# A nanobody against LSm3, substitution by substitution

The nanobody covered a stretch of β-sheet on the U6 snRNA-associated Sm-like protein LSm3, together with the segment near its C-terminus. This surface mixed exposed hydrophobic side chains with acidic and basic ones.

Target sequence: MADDVDQQQTTNTVEEPLDLIRLSLDERTYVKMRNDRELRGRLHAYDQHLNMILGDVEETIYKSTKQNIPMLFVRGDGIVLVAPPLRVG

Starting nanobody: QVQLQESGGGLVQAGGSLRLSCTASGRTSSIFEMGWFRQAPGKEREFVATVFLSIGDTDYADSVKGRFTISRDNAKNTVYLQMNSLKPEDTAVYYCAAQAENYYYPGAYIVYWGQGTQVTVSS

A model of the two together, with the target as the first chain:
């Protein structure tokens, strides 16, 4: 049933926004940054400001340049979007 | 708004191969992950495979590892599922899914679904 995903009213969450991030804990998480950087890494920890520690990070800059970063601290104020993988969520 | 169109389903004998395609249209630049799920009659929909479009990493359900391969052609906004060594247990409707940034609420994500394509594997 492909056509009923958004038949419920709004995307209004009854929970805190950070509860959605909990779905990504210990998963390889997608993070989009304000400057069109994209990150995929294992979410080890986060705080109330969305500061994050990601492991085994793959980074793409403007969808073309890739880097591998063993451990990365990400400042929450630079984050546009955090999403769990399709498998989890 | 994103639309997904699957193709490539059909009837195939056990041991055979099929290649599914899913082409996205609309606001495709917002899509960051695409994948495949399947649902057999009377069963829950289950994850099959996924790929992150820019980074290129993939993941597979254990039941298909080594037999199925997902790939992408970003220029065509298309992902493919190459299904080899098919078994009767692979019989299902296969759904394409795309995870994208929500156009109206930046910072939120949304999942779009295709209408599904039937794959039938006969003994």
């Amino acid at each position: 049933m492909a056509d009923d995903v958004d038949q419920q009213q709004t995307t209004n969450t009854v929970e805190e926004p950070l509860d959605l991030i909990r779905l990504s804990l210990d998963e390889r998480t997608y993070v989009k940054m304000r400057n069109d950087r994209e990150l995929r890494g294992r979410l080890h920890a986060y705080d109330q400001h969305l500061n994050m520690i990601l492991g085994d990070v793959e980074e793409t800059i403007y969808k073309s340049t890739k880097q591998n970063i063993p451990m990365l601290f990400v400042r929450g104020d630079g984050i546009v979007l955090v999403a769990p993988p399709l498998r989890v969520g | 708004q994103v639309q997904l169109q699957e193709s490539g389903g059909g009837l195939v004998q056990a041991g055979g191969s099929l290649r599914l395609s899913c082409t996205a249209s609309g606001r495709t630049s917002s899509i960051f992950e695409m994948g495949w799920f399947r649902q057999a009659p009377g069963k829950e929909r289950e994850f099959v495979a996924t790929v992150f479009l820019s980074i290129g990493d993939t993941d597979y359900a254990d039941s298909v590892k080594g037999r199925f391969t997902i790939s992408r052609d970003n220029a065509k906004n298309t992902v493919y599922l190459q299904m080899n060594s098919l078994k009767p247990e692979d019989t299902a409707v296969y759904y394409c899914a795309a995870q994208a940034e929500n156009y109206y609420y930046p910072g939120a994500y949304i999942v779009y679904w295709g209408q599904g394509t039937q794959v039938t594997v006969s003994s």

All structures and binding effects described here were computed, and none was measured. Each step was compared with the parent, the best design up to that point. Numbering runs sequentially along each chain, without an antibody scheme. Substituted residues are the nanobody's, and the partners they contact are the target's.

## Step 1: Ser54→Arg, Gln99→Arg, Ala108→Leu

Ser54 in CDR2 hydrogen-bonded to Glu38. In CDR3, Gln99 bonded to the Pro84 backbone and lay against Leu86, while Ala108 grazed Leu81. The trio was predicted to boost binding and became the parent. Arg54 formed a salt bridge with Glu38, a plausible source of the gain, since the other two kept their predecessors' contacts.

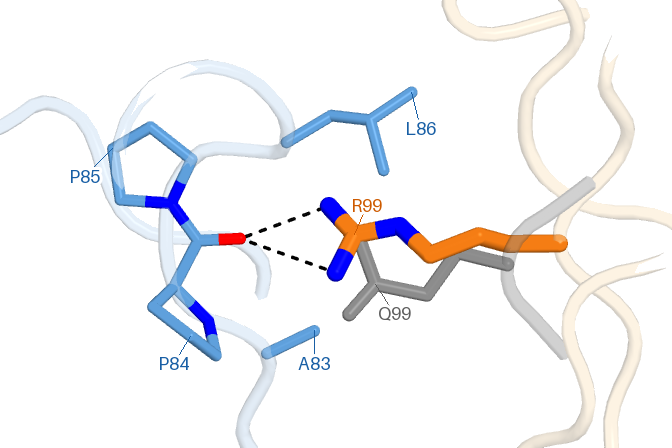
Gln99→Arg beside target Pro84 and Leu86, with the old side chain gray, the new one orange and target residues blue. In every panel, a dashed line is a polar contact in that particular model; the text goes by what most predictions agree on, which may be fewer bonds.

## Step 2: Phe32→Asn, Asp59→Arg, Gly107→His

Phe32 in CDR1 rested on Tyr30, Leu81 and Ala83, Asp59 in CDR2 paired with Arg87, and Gly107 in CDR3 skimmed Val80 and Leu81. By the model, this variant was far less likely to bind. It had no reliable placement, perhaps because it lost a packing ring and set like charges together.

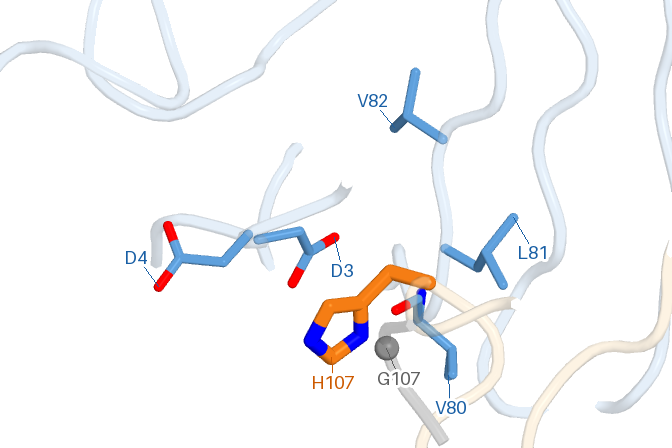
Gly107→His, overlaid on the parent's pose, near target Val80, Leu81 and Val82.

## Step 3: Phe52→Val, Glu101→Leu, Leu108→Thr

Phe52 in CDR2 lay against Tyr30 and Arg40, Glu101 in CDR3 formed a salt bridge with Lys32, and Leu108 brushed Leu81. These substitutions were predicted to weaken binding. Val52 and Thr108 kept the same partners, but Leu101 could not pair with Lys32, which may explain the decline.

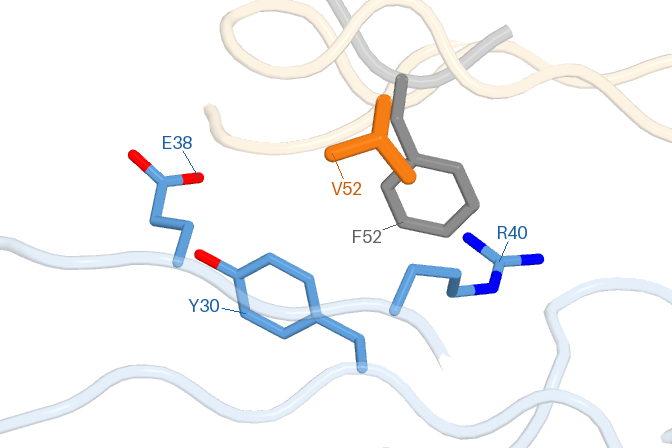
Phe52→Val with target Tyr30, Glu38 and Arg40.

## Step 4: Asp57→Gln, Arg99→Trp, Leu108→Val

Asp57 in CDR2 paired with Arg28 and Arg40, Arg99 held Pro84 and Leu86, and Leu108 lay lightly on Leu81. Predicted binding diminished sharply. The model could not place the nanobody with confidence; the lost charge and the bulky tryptophan were both possible causes.

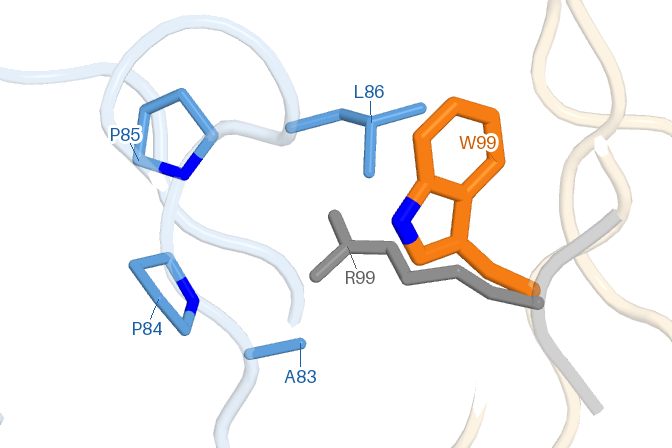
Arg99→Trp, overlaid on the parent's pose, near target Pro84 and Leu86.

## Step 5: Pro106→Arg

Pro106 in CDR3 made only glancing contact with Val80. Replacing it left predicted binding essentially unchanged, and the parent stayed. Arginine settled against Val80 but found no polar partner.

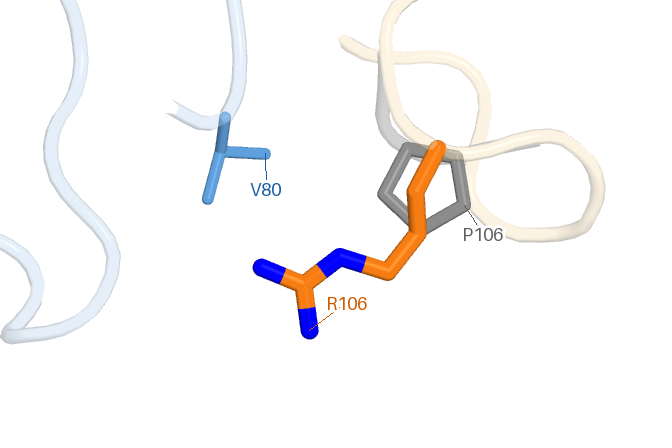
Pro106→Arg beside target Val80.

## Step 6: Ile55→Ser, Pro106→Arg, Gly107→Tyr

Ile55 in CDR2 contacted Tyr30, Glu38, Leu39, Glu58 and Thr60, whereas Pro106 and Gly107 only skirted the target around Val80. The combination was predicted to strengthen binding and was carried forward.

The pose shifted. Tyr107 packed against Pro17, Leu50 and Ile79 and bonded to the Gly76 backbone, while its main chain hydrogen-bonded to Val80 and Val82, as at a sheet edge. Arg106 bonded to the backbone of Gly76, Asp77 and Ile79, despite nearby target Arg34. Ser55 retained only Thr60, and Arg54 moved its salt bridge to Asp36. The new CDR3 anchorage probably drove the gain, though Arg106 alone had not sufficed.

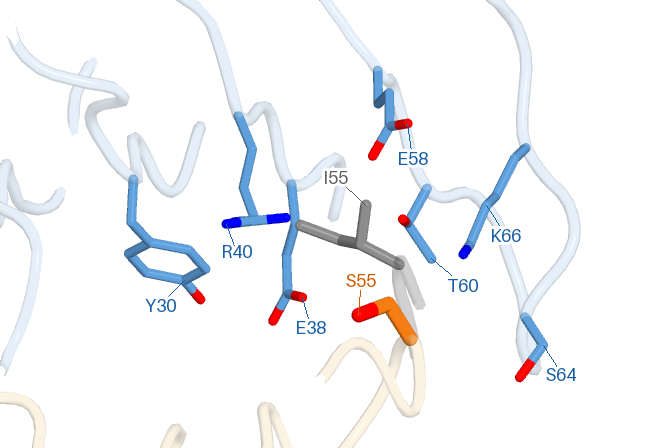
Ile55→Ser among target Tyr30, Glu38, Glu58 and Thr60.

## Step 7: Arg54→Asn, Glu101→Val, Tyr107→Ser

Arg54 paired with Asp36, Glu101 paired with Lys32, and Tyr107 sat against Pro17, Leu50 and Ile79. The model rated the variant less likely to bind. In a shifted pose, Asn54 bonded to Glu38, Val101 merely rested on Lys32, and Ser107 had no lasting contact. Lost charge pairing and lost ring packing may both have mattered.

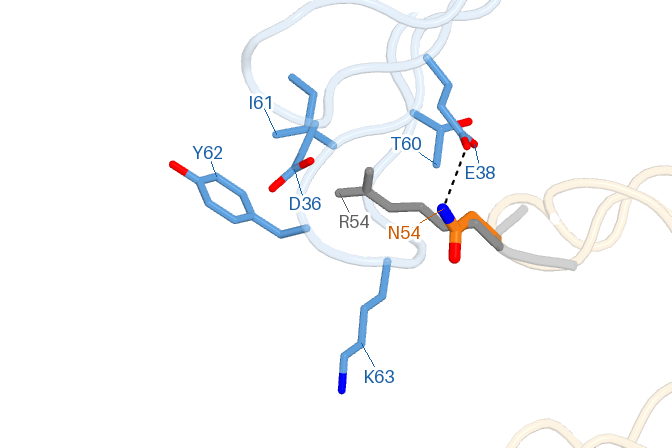
Arg54→Asn near target Asp36, Glu38 and Thr60.

## Step 8: Asp59→Trp

Asp59 formed a salt bridge with Arg87. Tryptophan here was predicted to diminish binding. It found no stable partner, suggesting that an acid suited this spot better than a large ring.

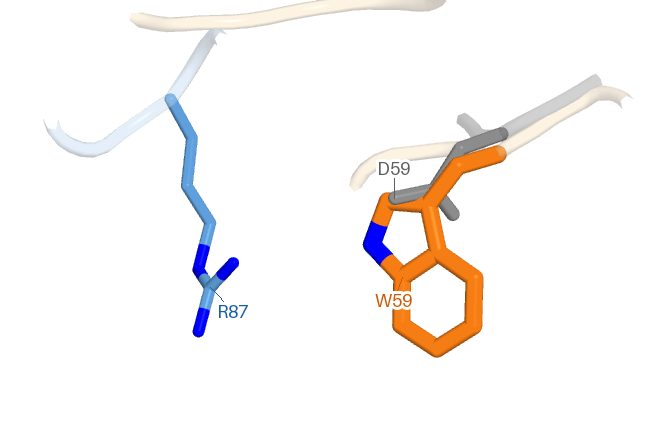
Asp59→Trp beside target Arg87.

## Step 9: Arg99→Lys, Tyr107→Arg, Tyr112→Thr

Arg99 held Pro84 and Leu86, Tyr107 occupied the patch around Leu50, and Tyr112 in CDR3 grazed Gln8 and Gln9. A large weakening of binding was predicted. The pose moved, and Lys99 added backbone bonds to Pro85 and Gly89, but Arg107 kept only Leu50 and Thr112 lost touch. Arginine was probably a poor match for the hydrophobic patch.

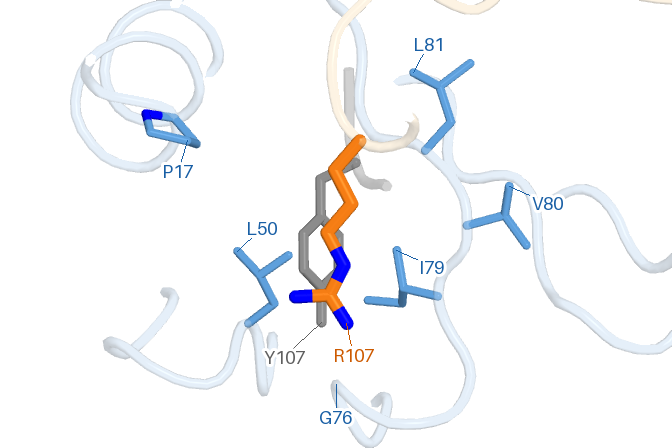
Tyr107→Arg near target Pro17, Leu50 and Ile79.

## Step 10: Phe32→Tyr, Arg54→Asn, Ser55→Leu

Phe32 covered Tyr30, Leu81 and Ala83, Arg54 paired with Asp36, and Ser55 touched Thr60. Binding was predicted to weaken. Leu55 spread onto Tyr30, Glu38 and Arg40, but Tyr32 lost Ala83 and Asn54 gave up Asp36. The wider packing apparently did not compensate.

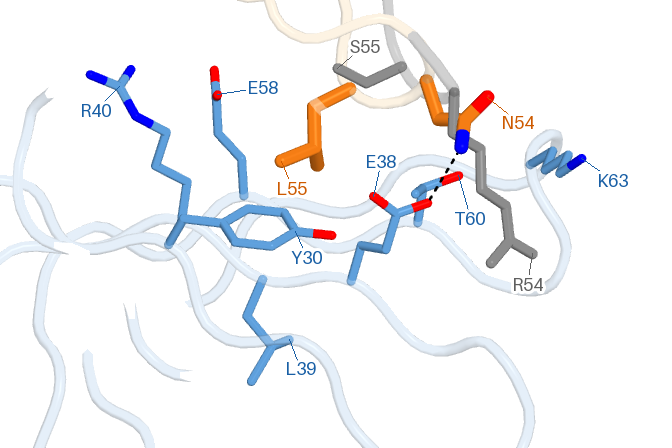
Ser55→Leu and Arg54→Asn near target Tyr30, Glu38, Arg40 and Thr60.

## Step 11: Ser55→Thr, Tyr107→Gln, Tyr112→Ala

Ser55 lay on Thr60, Tyr107 against Pro17, Leu50 and Ile79, and Tyr112 loosely by Gln8 and Gln9. This design was much less likely to bind, by the model. No trustworthy complex emerged, and removal of the ring at 107 was the likeliest cause.

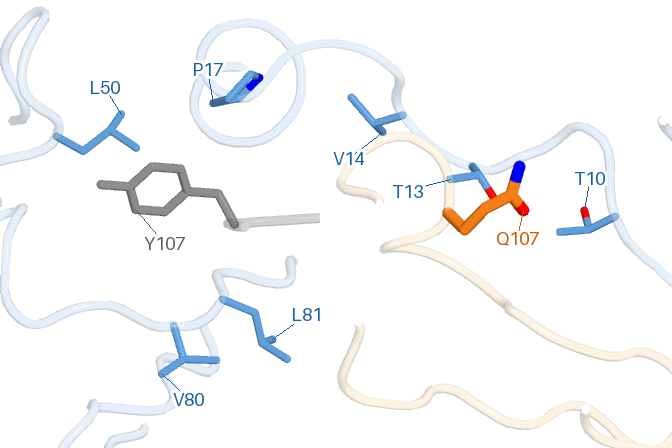
Tyr107→Gln, overlaid on the parent's pose, near target Pro17, Leu50 and Val80.

## Step 12: Thr50→Ile, Asp59→Thr, Tyr109→Arg

Thr50 in CDR2 brushed Leu86, Asp59 paired with Arg87, and Tyr109 in CDR3 rested on Leu20, Ala83 and Pro84. The set was predicted to diminish binding greatly. The pose was uncertain, possibly because a salt bridge was removed and a charge brought to a nonpolar surface.

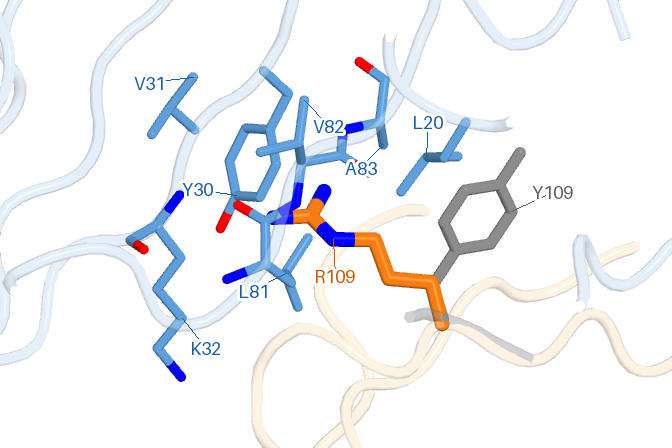
Tyr109→Arg, overlaid on the parent's pose, near target Leu20, Leu81 and Ala83.

## Step 13: Arg54→Tyr, Arg99→Ser, Glu101→Trp

These residues engaged Asp36, the Pro84 backbone and Lys32, respectively. The model made binding far less likely. With the nanobody repositioned, Tyr54 leaned on Lys63, Ser99 scarcely reached Leu86, and Trp101 lay on Tyr30, Lys32 and Leu81. Aromatic packing seemed a poor trade for the polar links.

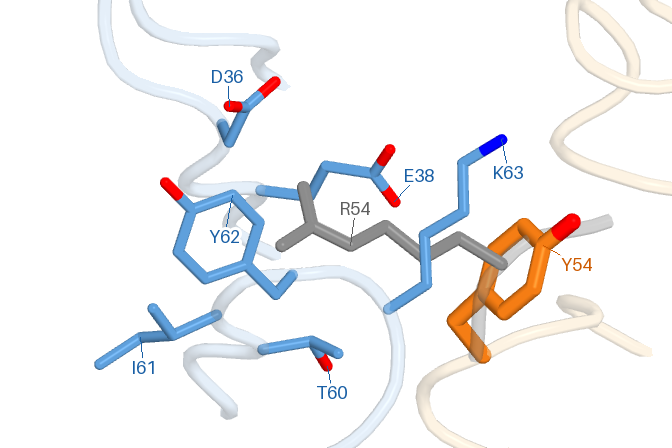
Arg54→Tyr near target Asp36, Glu38 and Lys63.

## Step 14: Phe32→Tyr, Tyr107→Arg, Leu108→Gly

Phe32 covered Tyr30, Leu81 and Ala83, Tyr107 sat by Leu50, and Leu108 lightly touched Pro17, Leu20 and their neighbours. Binding was predicted to weaken severely. The pose changed, Tyr32 lost Ala83, and Arg107 and Gly108 made only faint contacts. Loss of the CDR3 anchorage was the probable reason.

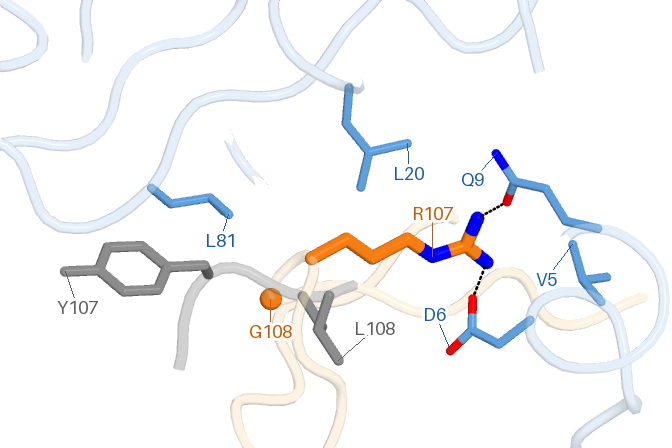
Tyr107→Arg and Leu108→Gly near target Leu20 and Leu81, with the parent overlaid on the new pose.

## Step 15: Ser55→Asp, Asp57→Pro, Leu108→Gly

Ser55 touched Thr60, Asp57 paired with Arg40 and Lys66, and Leu108 skimmed Pro17 and Leu20. The changes were predicted to diminish binding. Asp55 took over the Arg40 salt bridge but sat near acidic Glu38, Pro57 only packed against Arg40, and Gly108 contributed little. The acid was perhaps better placed at 57.

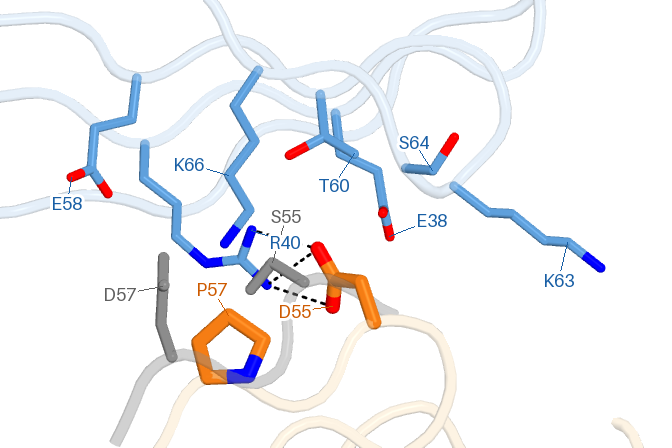
Ser55→Asp and Asp57→Pro among target Glu38, Arg40 and Lys66.

## Step 16: Tyr107→Ala

Tyr107 packed against Pro17, Leu50 and Ile79 and bonded to Gly76, Val80 and Val82. With alanine, the nanobody was less likely to bind, by the model. The main-chain bonds to Val80 and Val82 survived while the other contacts vanished, implying that the side chain itself mattered.

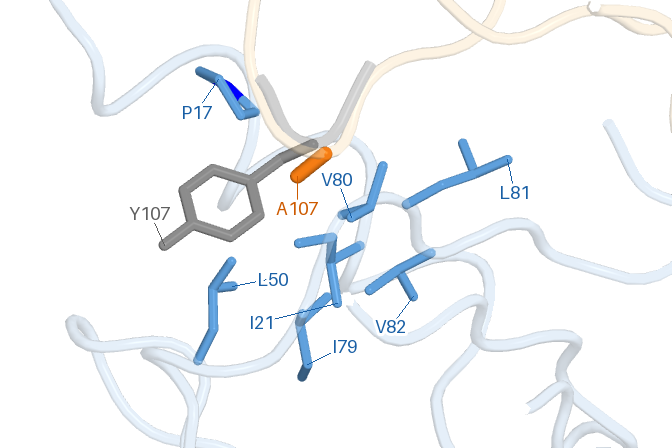
Tyr107→Ala near target Pro17, Leu50, Ile79 and Val82.

## Step 17: Tyr105→Arg

Tyr105 in CDR3 had no persistent target contact. Arginine was predicted to boost binding, and this variant became the parent. Arg105 hydrogen-bonded to the Glu15 backbone and nanobody Leu108 settled onto Pro17, probably securing the loop against the target's N-terminal segment.

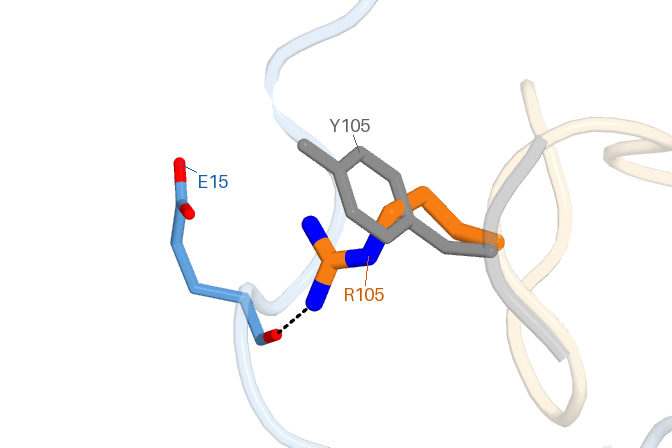
Tyr105→Arg beside target Glu15.

## Step 18: Phe32→Pro, Thr50→Ser, Arg99→Leu

Phe32 rested on Tyr30, Leu81 and Ala83, Thr50 grazed Leu86, and Arg99 bonded to the Pro84 backbone. The substitutions were predicted to weaken binding drastically. No dependable pose resulted; losing the ring or the hydrogen-bond donor could have been responsible.

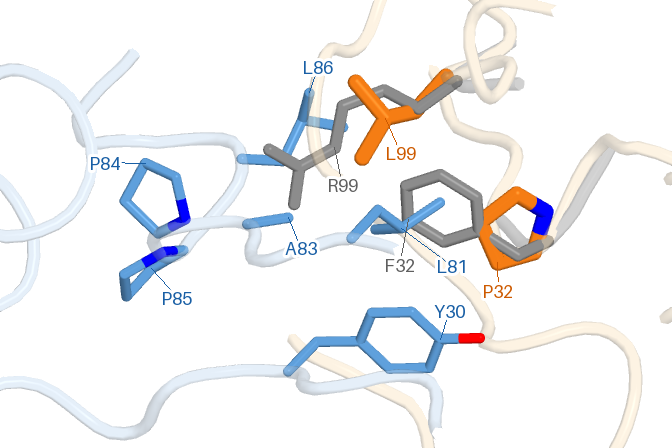
Arg99→Leu and Phe32→Pro, overlaid on the parent's pose, near target Tyr30, Leu81, Pro84 and Leu86.

## The final design

The best design came from step 17 and carried Ser54→Arg, Ile55→Ser, Gln99→Arg, Tyr105→Arg, Pro106→Arg, Gly107→Tyr and Ala108→Leu. By the model, it was far more likely to bind than the starting nanobody, and its interface was predicted with confidence.

Final nanobody: QVQLQESGGGLVQAGGSLRLSCTASGRTSSIFEMGWFRQAPGKEREFVATVFLRSGDTDYADSVKGRFTISRDNAKNTVYLQMNSLKPEDTAVYYCAARAENYYRRYLYIVYWGQGTQVTVSS

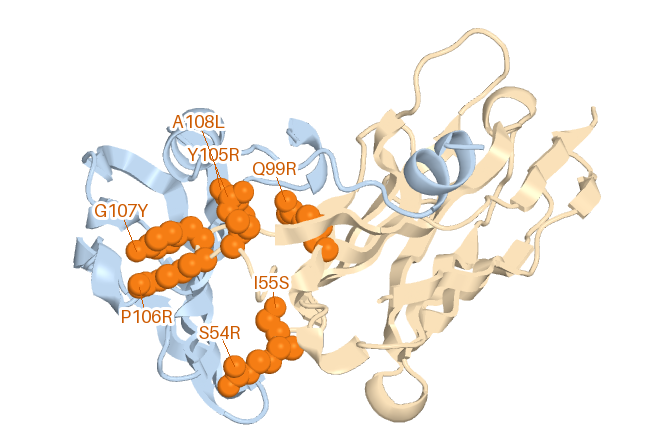
The final complex, with the target pale blue, the nanobody pale orange and side chains differing from the start as orange spheres.

## What LSm3 wants from a binder

The predictions favored tyrosine at nanobody position 107, with its ring on target Pro17, Leu50 and Ile79 and its main chain paired with Val80 and Val82. Hydrophobic cover continued through nanobody Phe32, Leu108 and Tyr109, while framework Phe37 and Phe47 met target Leu86.

Around this core, the favored designs matched charges: Arg54 to target Asp36, Asp57 to target Arg40 and Lys66, and Glu101 to target Lys32. Arginines at 99, 105 and 106 donated hydrogen bonds to the target backbone. Asp59 was preferred to tryptophan, although its salt bridge was not evident in the final model.

The predictions argued against small or charged residues at 107, replacing Phe32, and trading salt bridges for bulk. Only the preferences at 59, 105 and 107 were supported by single substitutions; the rest were inferred from combined changes and modelled contacts.